User: The target is a dinitrogenase iron-molybdenum cofactor biosynthesis protein from Desulfonatronovibrio: MAPFKNPENIRALVTVHDHNISPRFDHTLEVLIVEKSSDGRIVDRKNLLLSEPSAEEVCNIVQTESVRDVICGGLDEEFYQYLTWKKITVYDNIIGPVDSVLNAWQKNRLKQDKIFR

The starting design is a 92-residue minibinder: MKRSLIEELESDGASPEEREEFVRLLEEASKGGASESSISELIRALRELASEIPDPDVSRFLRGMLKLFERAKDLDEFEAVIENLAALKGIR

This is the structural model for those sequences.
């Protein structure tokens, strides 16, 4: 029995390297899927490891996990266009610790092009 | 088979001189204790590369890094951007 998804919850995909946002989307080997409730509480999180860097596979995971928000580092035009055509909200060019970035995301204060500490 | 940033710059037709200058400045800045002058030279070289590269994927990435340098508020934040760039010279 798999729990059904709460339609008010929001899922983000975060590209990760060593507890920080991965430097570039296309070079990502680890993604974190995070689900928050409407009031910002984290209700689920899971890590997925890729066998090789693949932006295409990350984009597949965005679709299969019903992700709404993508949080990443540098992002090539091809994948930016794909994600925005799929109505994904993109927070790219993020540098810093995953936990600091997720704190801003939970509070609906995350914006692209930011350095976190 | 993802190419490093340096390999992408080679294949995208960037001037060899500009590419070599950028790589030299990035290596110099990434040694730690980067000075404001070394950071300024790196940013200039990055801006020149970003303006000349026709590939929209590489160009978008380089312009993203320039935006981060514009937002950096102290040497620690400049070094974070430099480390981000340096990580992409070879896949880690």
């Amino acid at each position: 029995m798999a729990p059904f998804k709460n339609p008010e919850n929001i899922r983000a995909l975060v590209t990760v390297h060593d507890h920080n946002i991965s430097p570039r989307f296309d070079h990502t080997l680890e993604v974190l899927i995070v689900e928050k409730s409407s009031d910002g509480r984290i209700v689920d999180r899971k890590n997925l490891l890729l066998s090789e860097p693949s932006a295409e596979e990350v984009c597949n995971i965005v679709q299969t996990e019903s992700v709404r928000d993508v949080i990443c580092g540098g992002l090539d035009e091809e994948f930016y266009q794909y994600l925005t055509w799929k109505k994904i909200t993109v927070y790219d060019n993020i540098i810093g610790p995953v936990d600091s970035v997720l704190n801003a995301w939970q509070k609906n204060r995350l914006k692209q092009d930011k350095i976190f500490r | 088979m993802k190419r490093s940033l340096i390999e992408e710059l080679e294949s995208d037709g960037a001037s060899p001189e500009e590419r070599e200058e950028f790589v030299r400045l990035l290596e110099e800045a990434s040694k730690g204790g980067a000075s404001e002058s070394s950071i300024s030279e790196l940013i200039r070289a990055l801006r020149e590369l970003a303006s000349e590269i026709p590939d929209p994927d590489v160009s978008r990435f380089l312009r993203g890094m320039l935006k981060l340098f514009e937002r950096a508020k102290d040497l620690d934040e400049f070094e974070a951007v430099i480390e981000n760039l340096a990580a992409l010279k070879g896949i880690r």

Where do they meet?

Expert: Every structure and outcome here is computed, with no experimental check. The binder mainly uses helices 4 and 5 to cover an acidic stretch of the target (D76, E77, E78), its nonpolar P23, I95 and I115, and its charged R24, D92, D113 and R117. Both chains have a D76 and an E77.

User: The starting sequence is the first working design. What does binder N84->V do in round 1?

Expert: It is predicted to be neutral and is not kept. Asparagine and valine at this helix 5 position both rest against target P23 and I95, so the more hydrophobic side chain finds no new partner.

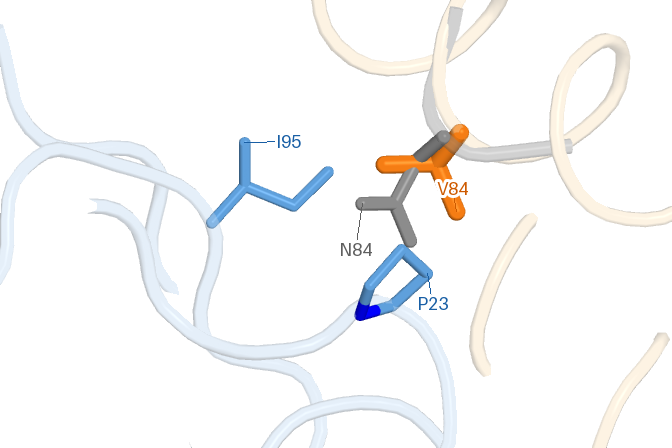
Binder N84->V beside target P23 and I95, with the old side chain gray, the new one orange and target residues blue. These views use one predicted model apiece and draw its polar contacts as dashes; some don't hold up in repeat predictions, and the text doesn't count them.

User: And binder E8->Q in round 2?

Expert: The calculation disfavors it, so E8 stays. This helix 1 glutamate forms a salt bridge with target R24, whereas glutamine holds no lasting contact. A backbone hydrogen bond between binder R3 and target H27 also disappears. The two side chains are similar in size, so charge is probably what matters.

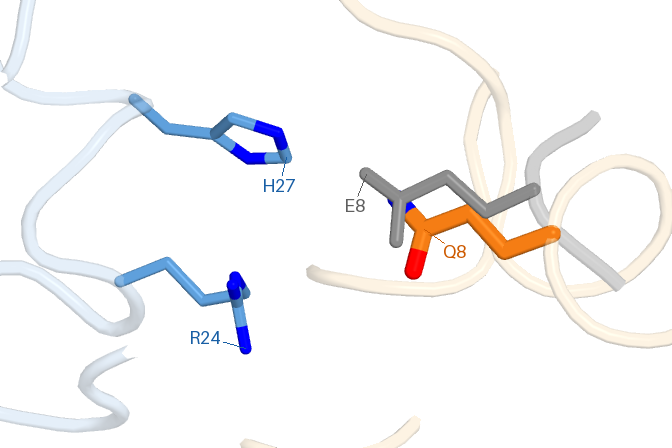
Binder E8->Q with target R24 and H27.

User: What comes of binder D57->T in round 3?

Expert: It is predicted to be deleterious and is dropped. In helix 4, D57 lies against target D76 and hydrogen-bonds to the backbone of target E77 and E78. Threonine keeps none of this, perhaps because its branched side chain cannot place an oxygen there. Binder K2 and P56 also lose target D26 and E77, respectively. New salt bridges, from binder R3 to target D76 and binder K67 to target D113, do not compensate.

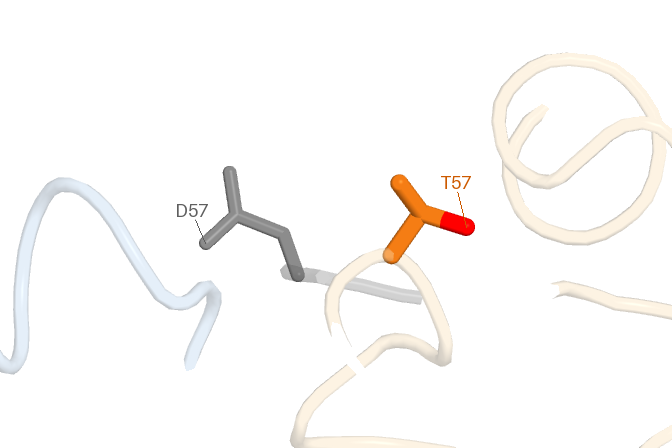
Binder D57->T, with the old binder overlaid on the new pose and no target residue near enough to draw.

User: How about binder M65->I in round 4?

Expert: The calculation is indifferent, and M65 remains. This helix 4 methionine only grazes target G74 and N93, and isoleucine grazes N93 alone. Binder G64 gains a backbone hydrogen bond to target N93, without evident benefit.

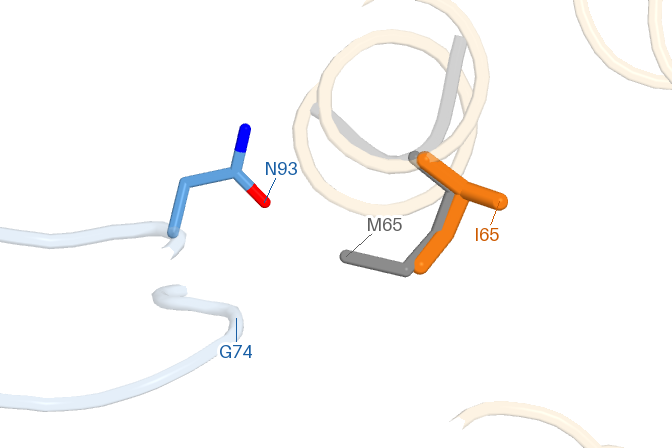
Binder M65->I with target G74 and N93.

User: Round 5 is binder D76->N. What happens?

Expert: The replacement is predicted to be neutral and is set aside. Either residue just brushes target R117 from helix 5, so removing the charge probably sacrifices little.

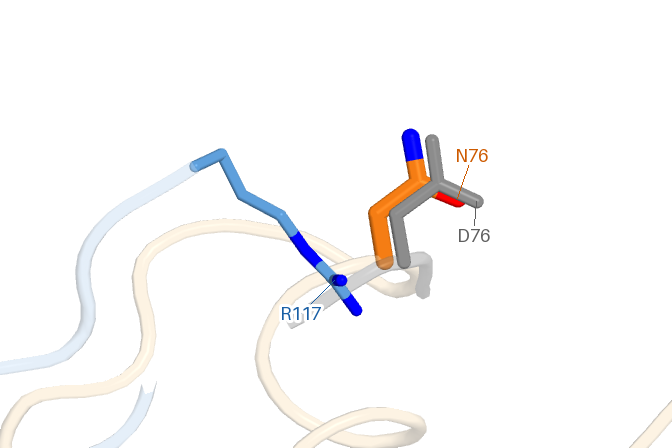
Binder D76->N with target R117.

User: And binder F61->I in round 6?

Expert: It is favored by the calculation, and I61 enters the working design. From helix 4, phenylalanine contacts target R24 and G74. Isoleucine keeps both and adds target L75 and D76, suggesting that a compact, branched side chain fits this loop better than a flat ring. Meanwhile binder A87 settles against target P23, and binder L88 leaves target H27.

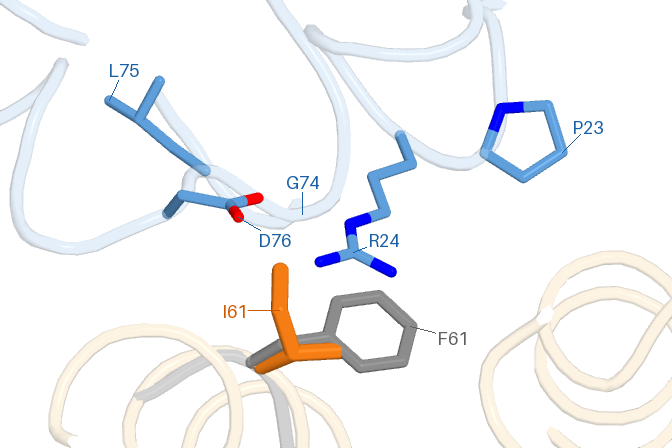
Binder F61->I with target P23, R24, G74, L75 and D76.

User: What does binder A87->Y do in round 7?

Expert: Its predicted effect is neutral, so A87 stays. The helix 5 alanine touches target P23, and tyrosine extends to target H17 as well. There seems to be room for a ring, but little reward.

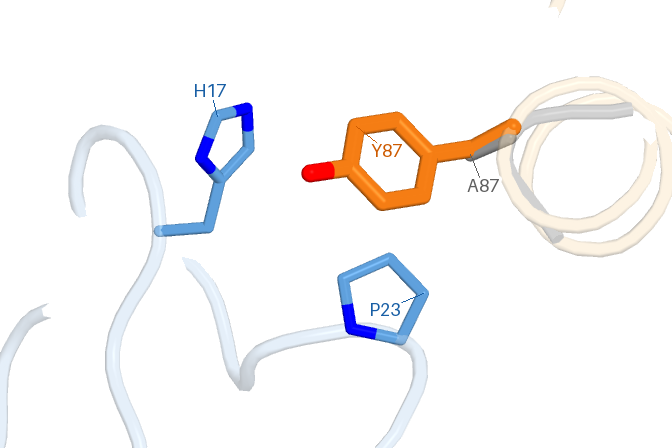
Binder A87->Y with target H17 and P23.

User: How about binder E77->D in round 8?

Expert: The calculation has no preference, and glutamate is retained. In helix 5, both acids contact target I115 and form a salt bridge with target R117. The shorter one stops nestling against R117, which binder D76 now does, and binder L68 loses target I95. The preserved charge pair may explain the tolerance.

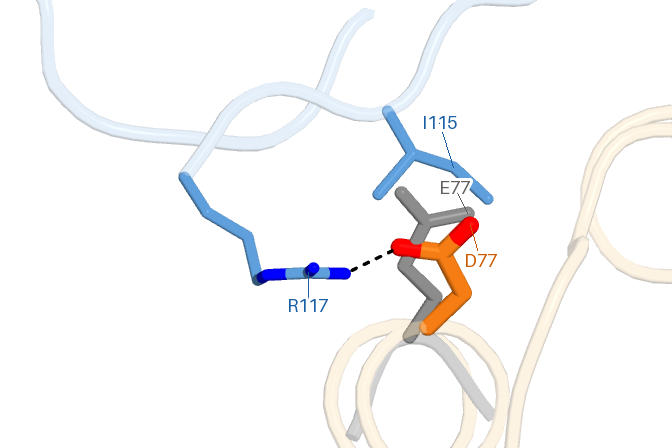
Binder E77->D with target I115 and R117.

User: And binder D76->E in round 9?

Expert: It is predicted to be neutral and is not adopted. The aspartate has no stable partner in the working design, while the longer glutamate reaches target R117 for a salt bridge. That arginine already pairs with binder E77, so another acid may add little.

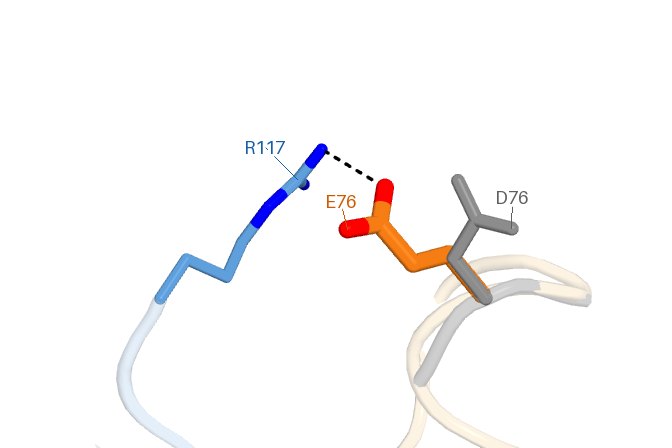
Binder D76->E with target R117.

User: Round 10 is binder D57->N. What happens?

Expert: The calculation rates it neutral, leaving D57 in place. Asparagine preserves the contact with target D76 and the hydrogen bonds to the backbone of target E77 and E78. It also adds a hydrogen bond to E78 and removes a negative charge beside the target's acids. Set against threonine, this suggests that reaching the backbone matters more than charge.

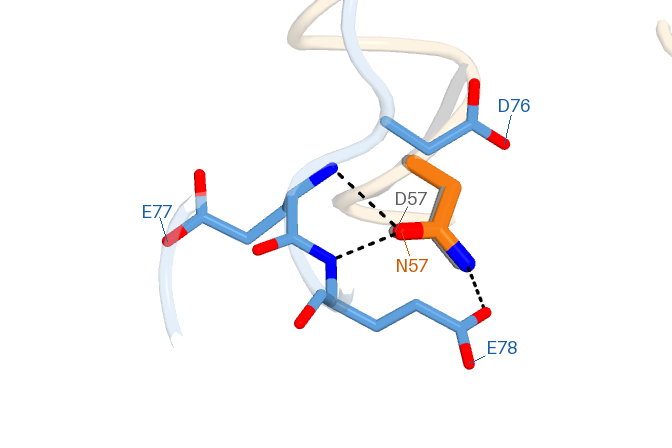
Binder D57->N with target D76, E77 and E78.

User: What comes of binder A14->V in round 11?

Expert: It is predicted to be beneficial, and V14 joins I61 in the working design. Neither residue at this loop position makes a persistent contact with the target, so the contacts do not explain the gain.

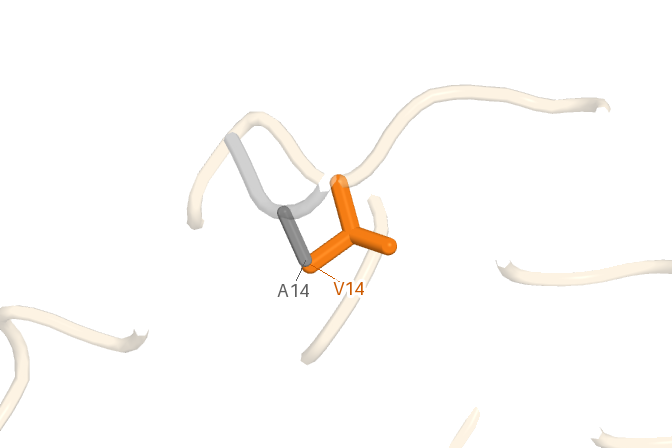
Binder A14->V, with no target residue near enough to draw.

User: What does binder E77->D do on this background, in round 12?

Expert: The prediction is again neutral, and glutamate stays. Aspartate keeps target I115 and the salt bridge to target R117, while the close packing against R117 passes to binder D76.

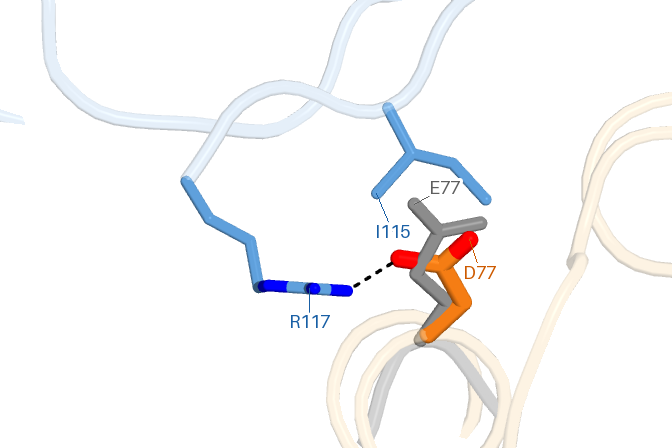
Binder E77->D with target I115 and R117.

User: And binder K67->R in round 13?

Expert: It is neither favored nor disfavored by the calculation, so K67 remains. The helix 4 lysine leans on target D113. Arginine adds a salt bridge there, but binder E77 loses its packing against target R117, and the two effects may cancel.

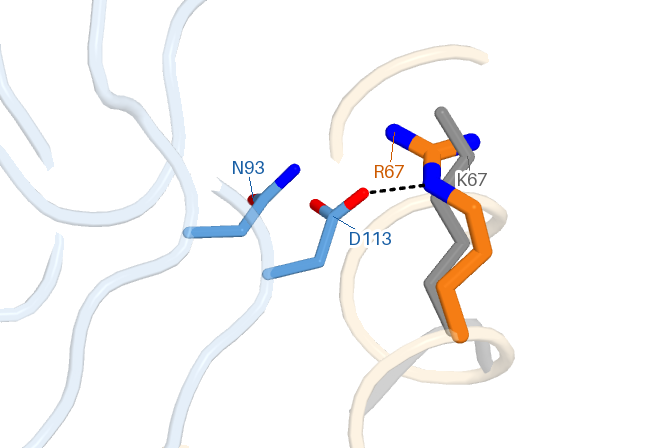
Binder K67->R with target N93 and D113.

User: How about binder L88->M in round 14?

Expert: This replacement is predicted to be neutral and is not carried forward. Leucine in helix 5 touches target P23 and R24, and methionine only P23. Binder R3 gains a backbone hydrogen bond to target H27, possibly offsetting the loss.

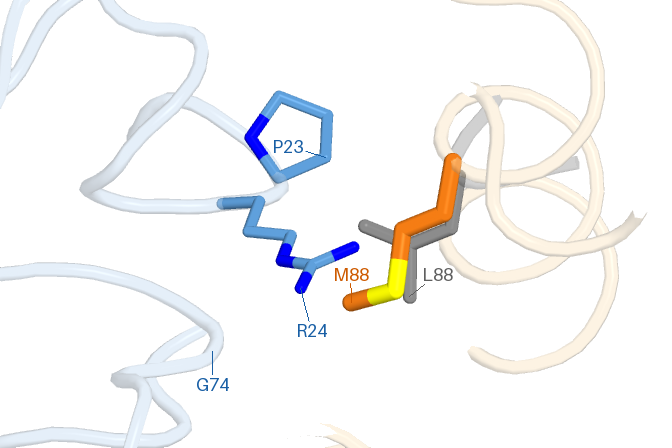
Binder L88->M with target P23, R24 and G74.

User: Round 15 is binder D57->E. What happens?

Expert: The calculation strongly disfavors it, and D57 stays. Glutamate loses the contact with target D76 and the hydrogen bonds to the backbone of target E77 and E78. Binder I61 also loses target D76, and binder K2 its salt bridge to target D26. New links from binder R3 and K67 to target H27 and D113, respectively, do not rescue it. The extra methylene probably spoils the hydrogen-bond geometry while retaining a charge unsuited to this acidic stretch.

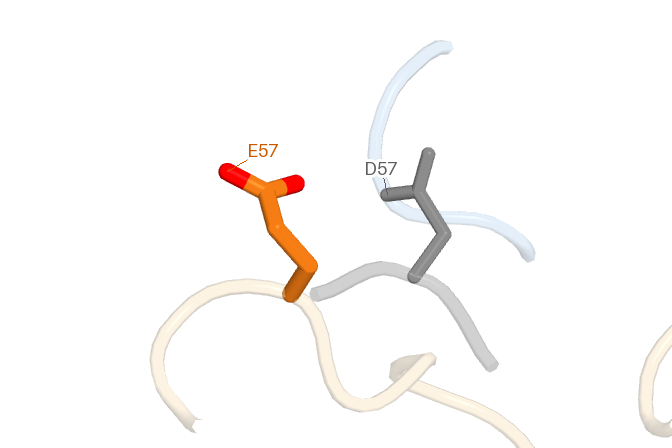
Binder D57->E, with the old binder overlaid on the new pose and no target residue near enough to draw.

User: What does binder D76->E do with V14 present, in round 16?

Expert: It is still predicted to be neutral and is left out. Unlike aspartate, glutamate both lies against target R117 and forms a salt bridge with it, again suggesting that this arginine has enough partners.

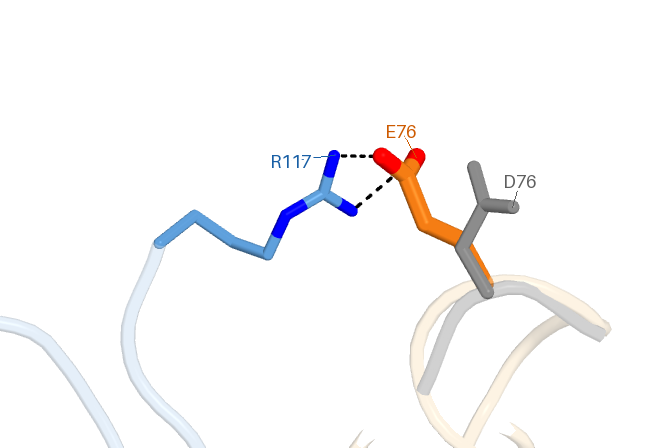
Binder D76->E with target R117.

User: And binder A87->Y in round 17?

Expert: The calculation finds it neutral here too, so alanine remains. Tyrosine adds target H17 to the existing contact with target P23, apparently too peripheral an addition to matter.

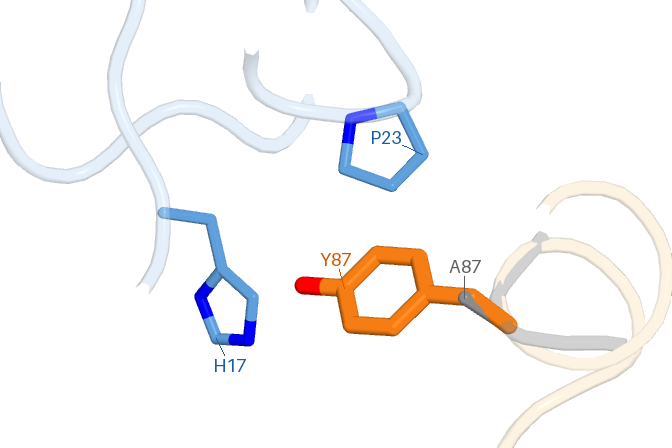
Binder A87->Y with target H17 and P23.

User: Which design comes out best?

Expert: The one carrying F61->I and A14->V, which is favored over the start and has a confidently predicted interface: MKRSLIEELESDGVSPEEREEFVRLLEEASKGGASESSISELIRALRELASEIPDPDVSRILRGMLKLFERAKDLDEFEAVIENLAALKGIR

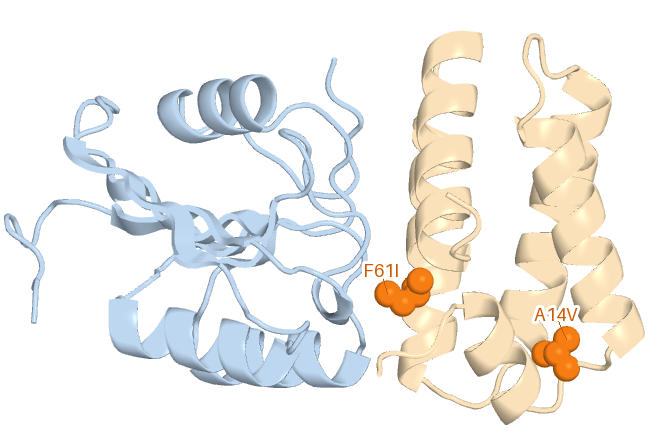
The final complex, with the target pale blue, the binder pale orange, and binder I61 and V14 as orange spheres.

User: What does this target want from a binder?

Expert: The predictions favor a short hydrogen-bonding side chain, aspartate or asparagine, at binder position 57, facing the backbone of target E77 and E78. They prefer isoleucine to phenylalanine at binder 61, and an acid at binder 8 opposite target R24. Valine is favored at binder 14, for reasons the contacts leave open.

Binder R60 pairs with target E77 and D92, and binder L68 and V81 cover the surface around target I95, though these positions go unvaried. Binder 77 accepts either acid opposite target R117, and binder 65, 67, 84, 87 and 88 tolerate the replacements tried.

The predictions argue against threonine and especially glutamate at binder 57, and against removing the charge at binder 8. Extra contacts with target H17, D113 or R117 bring no predicted gain, so a close fit along target G74 to E78 appears to count for more.